The target, an antibiotic biosynthesis monooxygenase from Bacteroidota, has this sequence: MIERIVKLAIDPSSEEGAAFRDIFAQSRNRIASQPGCHGVHLLESEGHFFTYSMWDSEADLNAYRQSTLFGEVWPKTKALFYDKPQTWTCLKTDSSKV

The starting design is an 85-residue minibinder: SNNWSRDEARRLLRFLERPYNQMARALAQGGSPNAQIRQIQDAASWEEWQRQQRRGGGQQSQVQDLRQAMEALREMMRVLRRMLQ

Predicted structure:
């Protein structure tokens, strides 16, 4: 299982922040329905949003990133950035719990 | 609006604490992490970010990536703890 964190350079107090909340609300259930997805969550911090998602494998995450759904959502999201996003994928090194 | 249950928030908080502790241990050991942290490139916008990472040079760039990831995790955990109060 992998964990993906995205720090989005979108200010939650801005008009861009309101637009992103709408995009996420409209997309969340469809993203969570992607093969291998165990959920996607939105968090607000000062000056940034974070999204957190869990996937069965990197292959499943990559399939989502190549999907029609991603192609619909990402360009709208990208238009809202004031700076480049940061992403992290945490790979498990301990396979005793799957 | 937030569609979070308290159980989901507690589970996510516990999940975030594990990679946070692994990264803290890696930094204490001089930047040789036991858990792999990879930044996944989105199609167009992420190629530029990866080029900037490569300029940082090897092991020093890995230490800076770990610190940035730890700060992000700390911010997320702070938000989750507030939600659980």

The site lies mainly on the target's β-sheet, which offers the hydrophobic and aromatic side chains of Ile5, Leu43, Phe50, Tyr52, Met54 and Trp88. The binder lays its first and third helices against this surface, and its short strand makes backbone hydrogen bonds with target Thr87, Thr89 and Leu91. All structures and binding effects here are computed, and none comes from an experiment. Each trial is compared with the parent sequence, the best design up to that point.

Trial 1 makes the swap I37Q in the binder's strand, where Ile37 rests against target Trp88. Predicted binding is about the same, so the parent sequence stays. Gln37 finds no lasting partner, and the binder shifts, losing backbone bonds along its strand while its Asn3 gains one to target Arg28. The contacts do not explain why this costs so little.

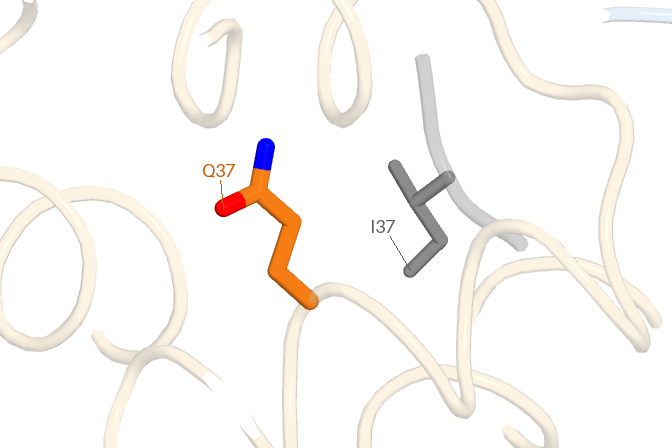
I37Q with the old binder laid onto the new pose, the old side chain gray and the new one orange; target residues, otherwise blue, are too distant to appear. These views use one predicted model apiece and draw its polar contacts as dashes; the text follows the consensus of the predictions, so the two can differ.

Trial 2 tests N34S/R38D. Binder Asn34, in a loop, grazes target Thr93, while Arg38, in the strand, forms a salt bridge with target Glu58, pairs with the Thr89 backbone and touches Leu91. Expected affinity hardly moves. Neither new residue holds a contact and the pose shifts, suggesting that this strand arrangement contributes little.

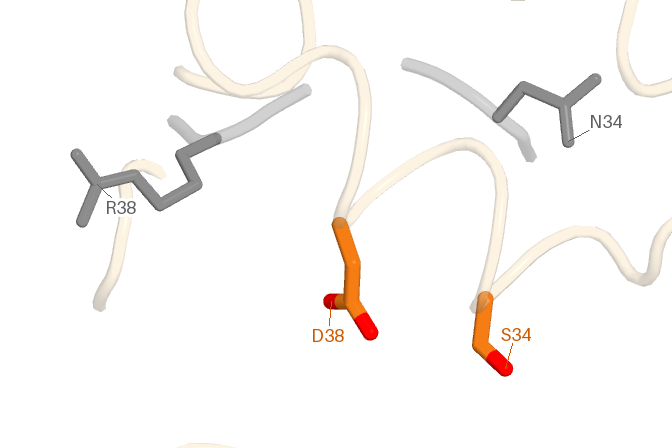
N34S/R38D, with the old binder overlaid on the new pose.

In trial 3, R18N replaces a first-helix arginine that pairs with target Asp94 but also sits near the positive Lys92. The swap is predicted to leave binding essentially unchanged. Asn18 only brushes Lys92, so losing an attraction and a repulsion together may balance out.

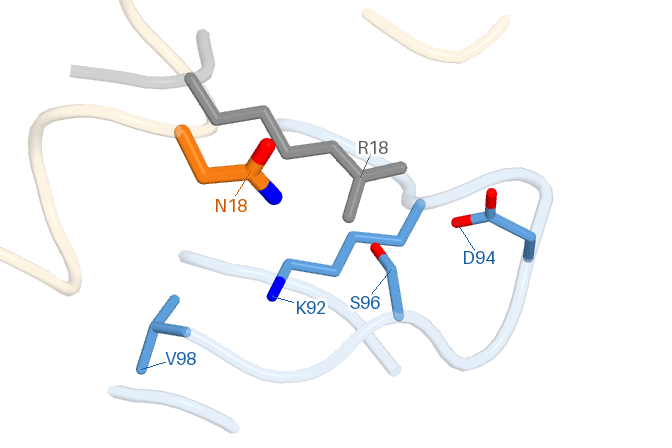
R18N beside target Lys92, Asp94, Ser96 and Val98.

Trial 4, Q52E, alters a second-helix glutamine with no stable target contact. No real change in affinity is expected. Glu52 also stays clear of the target, presumably leaving its charge little to act on.

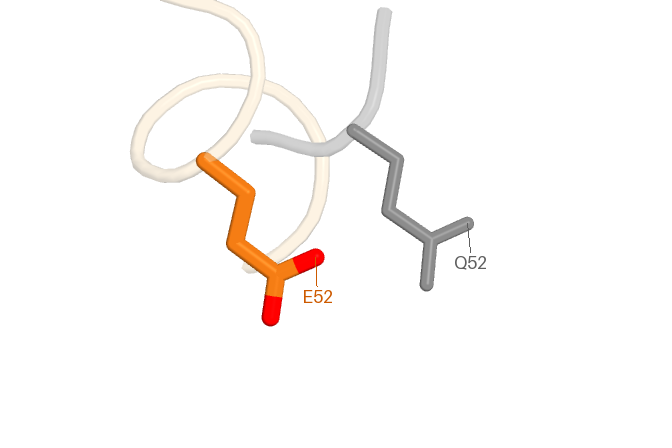
Q52E, with the old binder superimposed on the new pose.

Trial 5 brings F15R/P19L to the first helix, where Phe15 lies against target Met54 and Pro19 just reaches Glu3. The pair is predicted to improve binding greatly and is carried forward. Arg15 contacts target Tyr52 as well as Met54, and Leu19 settles on Cys90. Replacing proline may steady the helix while adding hydrophobic contact, but the trial cannot divide the credit between the swaps.

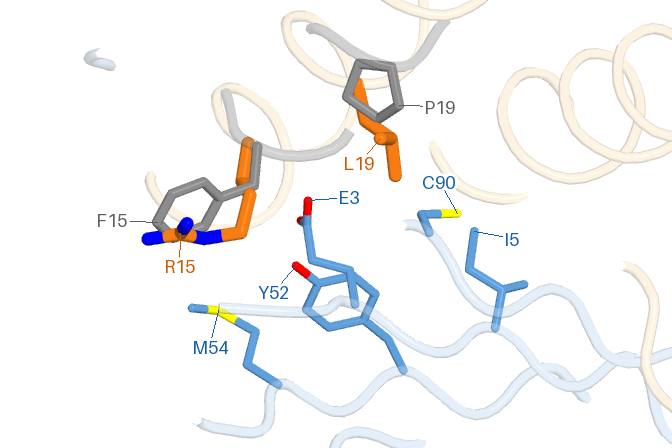
F15R/P19L with target Glu3, Ile5, Tyr52, Met54 and Cys90.

Trial 6 applies Q39V to a strand glutamine that skims target Trp88. This is expected to enhance affinity, and the variant becomes the parent sequence. Val39 sits against Trp88, as does binder Gln41, while binder Gln22 and Ile37 gain contacts with target Lys92. The β-branched valine favors a strand conformation and may help seat the whole segment.

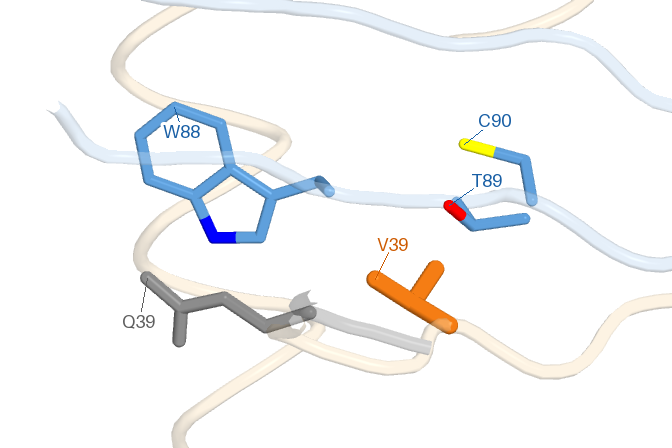
Q39V near target Trp88, Thr89 and Cys90, with the old binder laid onto the new pose.

In trial 7 the swap is R38I, at a strand residue whose backbone now pairs with target Leu91. Computed binding stays level. Ile38 keeps that pairing and touches target Thr93, while other contacts are traded, including the loss of binder Asp42's salt bridge to target Arg4. A backbone bond can be made by many residues, which may explain the tolerance.

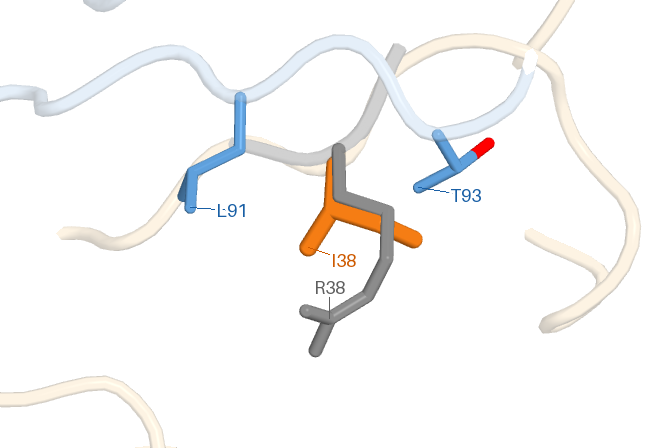
R38I next to target Leu91 and Thr93.

Trial 8, D42N, removes the charge from a binder loop residue that forms salt bridges with target Arg4 and Arg65 and hydrogen bonds with Thr87 and Thr89. Affinity is expected to remain much the same. Asn42 loses the salt bridges but bonds to Thr87 through both backbone and side chain, which may compensate. The parent sequence retains Asp42.

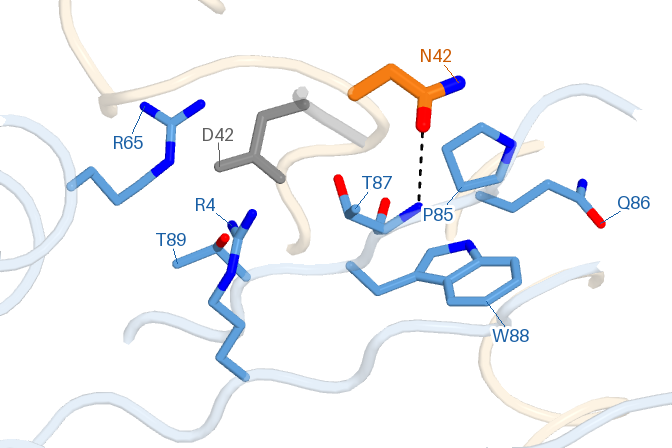
D42N among target Arg4, Arg65, Thr87 and Thr89.

Trial 9 introduces I37Y in the strand, where the isoleucine now leans on target Lys92. The swap is predicted to impair binding and is dropped. Tyr37 makes only glancing contact with target Leu91, and binder Gln22, Gln41 and Asp42 lose interactions with target Lys92, Trp88 and Arg4, respectively. The ring may be too bulky here; the smaller glutamine was tolerated, though in an earlier pose.

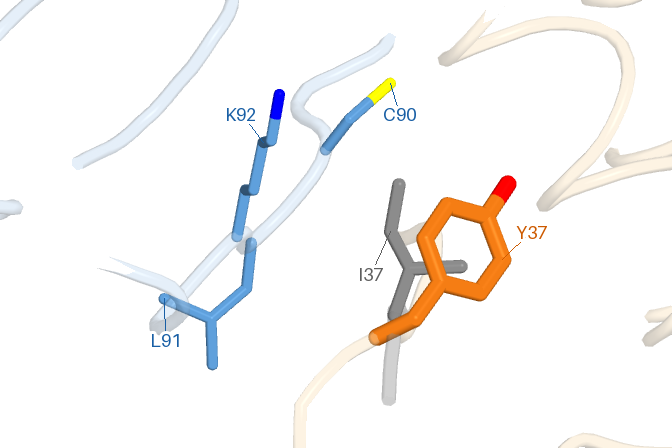
I37Y alongside target Cys90, Leu91 and Lys92.

In trial 10, W46T shrinks a second-helix tryptophan that covers target Asn62, Arg65 and Gln66. The prediction shows no appreciable difference in binding. Thr46 scarcely reaches Arg65 and Gln66, so the broad tryptophan contact apparently adds little.

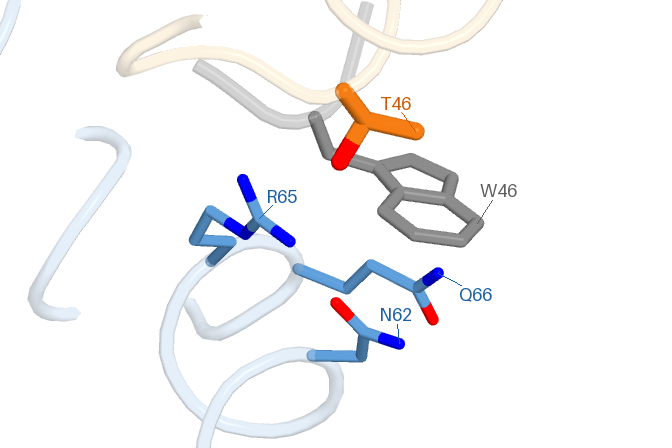
W46T facing target Asn62, Arg65 and Gln66.

Trial 11 makes D65N in the third helix, where the aspartate lightly touches target Trp88. Binding is predicted to improve, and the swap joins the parent sequence. Asn65 itself remains marginal, but binder Gln68 gains a hydrogen bond to Trp88 as Gln41 loses contact with that ring, and binder Asp42 nestles against target Thr87 and Thr89. The benefit of removing the charge therefore seems indirect.

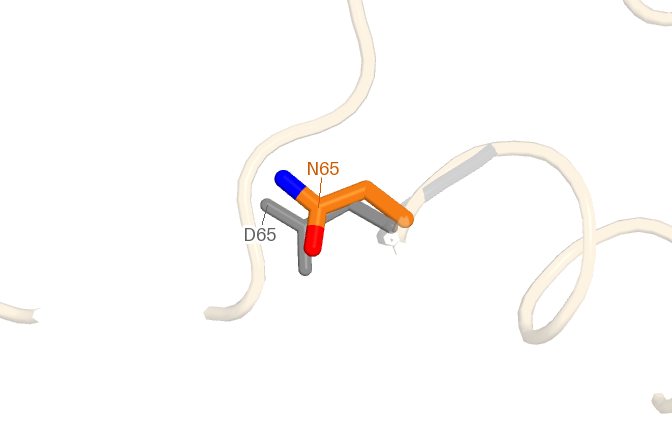
D65N, with no target residue near enough to be drawn.

Trial 12 combines L16F/R82A. Binder Leu16, in the first helix, meets target Tyr52, whereas binder Arg82 has no regular partner. Together the swaps are neutral for predicted affinity. Phe16 reaches target Leu43 as well as Tyr52, and Ala82 stays off the interface. There appears to be room for a ring at position 16, but no evident reward.

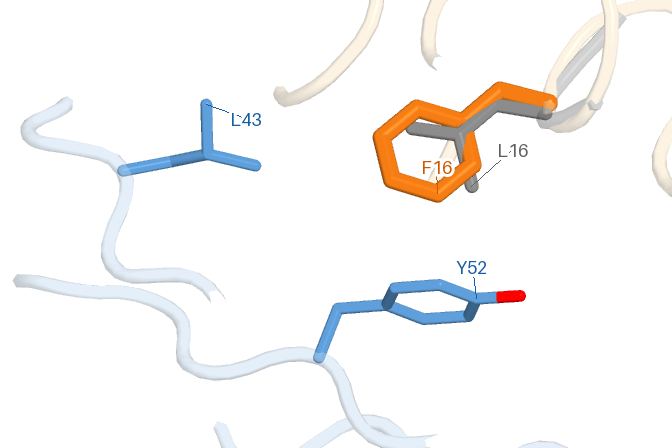
L16F against target Leu43 and Tyr52.

Trial 13 tests L19F/D42V. Binder Leu19 rests on target Glu3 and Cys90, and Asp42 engages target Arg4, Arg65, Thr87 and Thr89. This combination is expected to reduce affinity and is not kept. Phe19 preserves the leucine's partners, while Val42 loses the salt bridges and the hydrogen bond to Thr89. Since asparagine was tolerated at position 42, lost polarity is a likelier cause than lost charge alone, although the larger Phe19 could also be responsible.

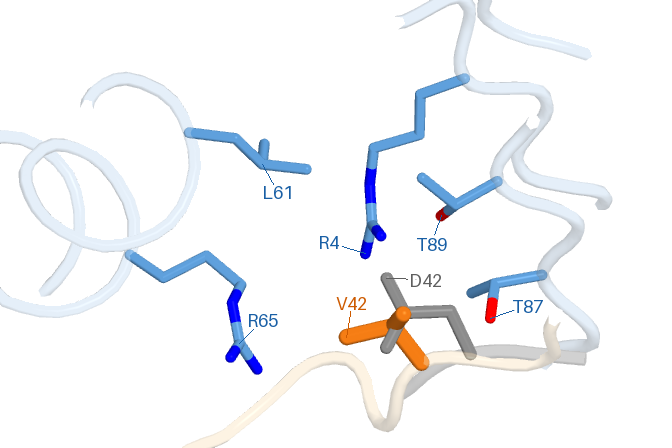
D42V with target Arg4, Leu61, Arg65, Thr87 and Thr89.

In trial 14, R18I changes a first-helix arginine that by now has no persistent target contact. Modelled binding is much as before. Ile18 is equally unengaged, which fits a peripheral position, and binder Glu75 loses its hydrogen bond to target Ser45 at no apparent cost.

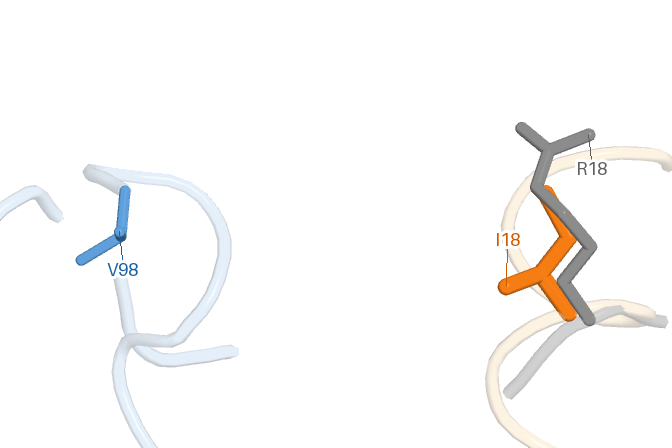
R18I near target Val98.

Trial 15, L16I, reshapes the first-helix leucine lying on target Tyr52. Little effect on affinity is expected. Ile16 holds the same contact, although binder Gln68 loses its hydrogen bond to target Trp88. Taken with the phenylalanine variant, this suggests that several hydrophobic shapes serve here.

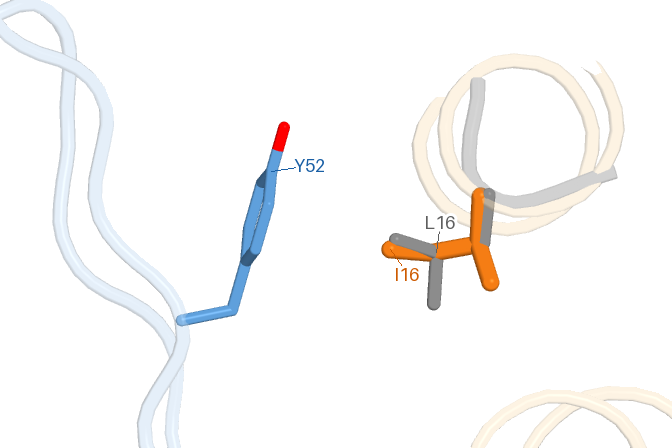
L16I beside target Tyr52.

Trial 16 puts R15N in the first helix, where the arginine stretches across target Tyr52 and Met54. Predicted binding holds steady, and Arg15 stays in the parent sequence. Asn15 forms hydrogen bonds with target Glu3 and Tyr52, so polar contacts may substitute for the lost packing.

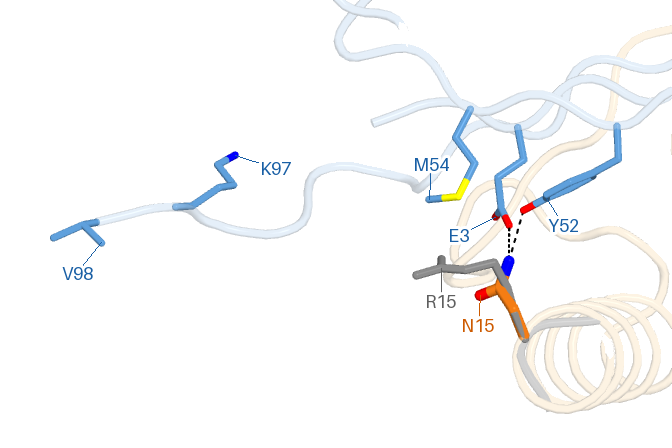
R15N with target Glu3, Tyr52 and Met54.

Trial 17 makes N2D/A69Q. Binder Asn2, in the opening loop, has no settled contact, and Ala69, in the third helix, sits against target Trp88. The pair is predicted to impair binding severely. Asp2 remains free and Gln69 still touches Trp88, which binder Asp42 now also contacts. However, binder Gln68 loses its hydrogen bond to that tryptophan, and Val79 leaves target Leu43. A longer side chain at position 69 probably disturbs the helix's close fit, though a role for N2D cannot be excluded.

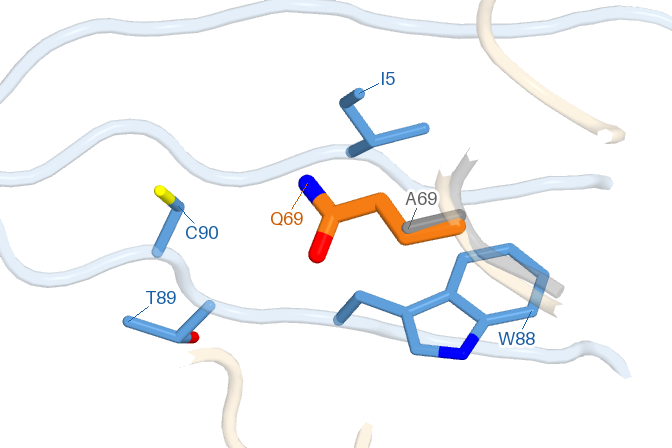
A69Q among target Ile5, Trp88, Thr89 and Cys90.

The best design overall carries F15R/P19L/Q39V/D65N. Its interface is modelled with confidence, and it is predicted to bind far better than the start.

Its sequence is: SNNWSRDEARRLLRRLERLYNQMARALAQGGSPNAQIRVIQDAASWEEWQRQQRRGGGQQSQVQNLRQAMEALREMMRVLRRMLQ

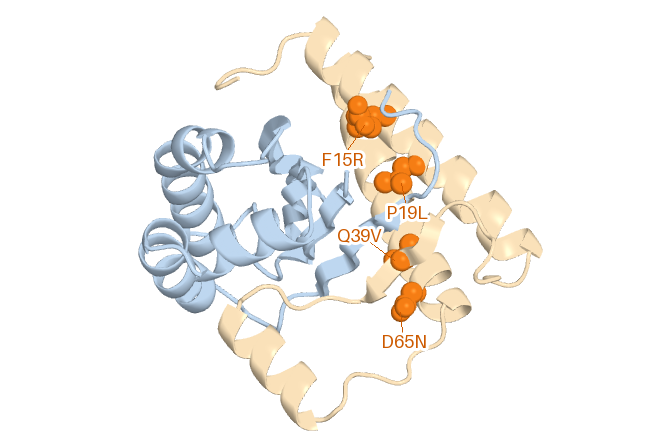
The whole final complex, with the target pale blue, the binder pale orange and side chains that differ from the start as orange spheres.

The predictions favor a binder that covers the target's sheet with mostly nonpolar side chains and pairs with its strand from Thr87 to Thr93. On the binder's third helix, small Ala69 and Ala72 fit against target Trp88, while Leu73, Met76, Val79 and Leu80 cover the patch formed by target Ile5, Leu43, Phe50 and Tyr52; most of these positions were not varied. Neutral asparagine is preferred to aspartate at binder position 65. On the first helix, the favored combination has Leu19 on target Cys90, a hydrophobic residue at 16, and a side chain at 15 that either packs against or hydrogen-bonds to target Tyr52.

In the binder's strand, the predictions favor compact β-branched residues, with Val39 on target Trp88 and Ile37 on Lys92, followed by aspartate or asparagine at loop position 42. Binder positions 18, 38, 46 and 52 tolerate the swaps tried. The choices to avoid are tyrosine at 37 and, less certainly because they were tested in pairs, valine at 42 with phenylalanine at 19, and a long side chain at 69.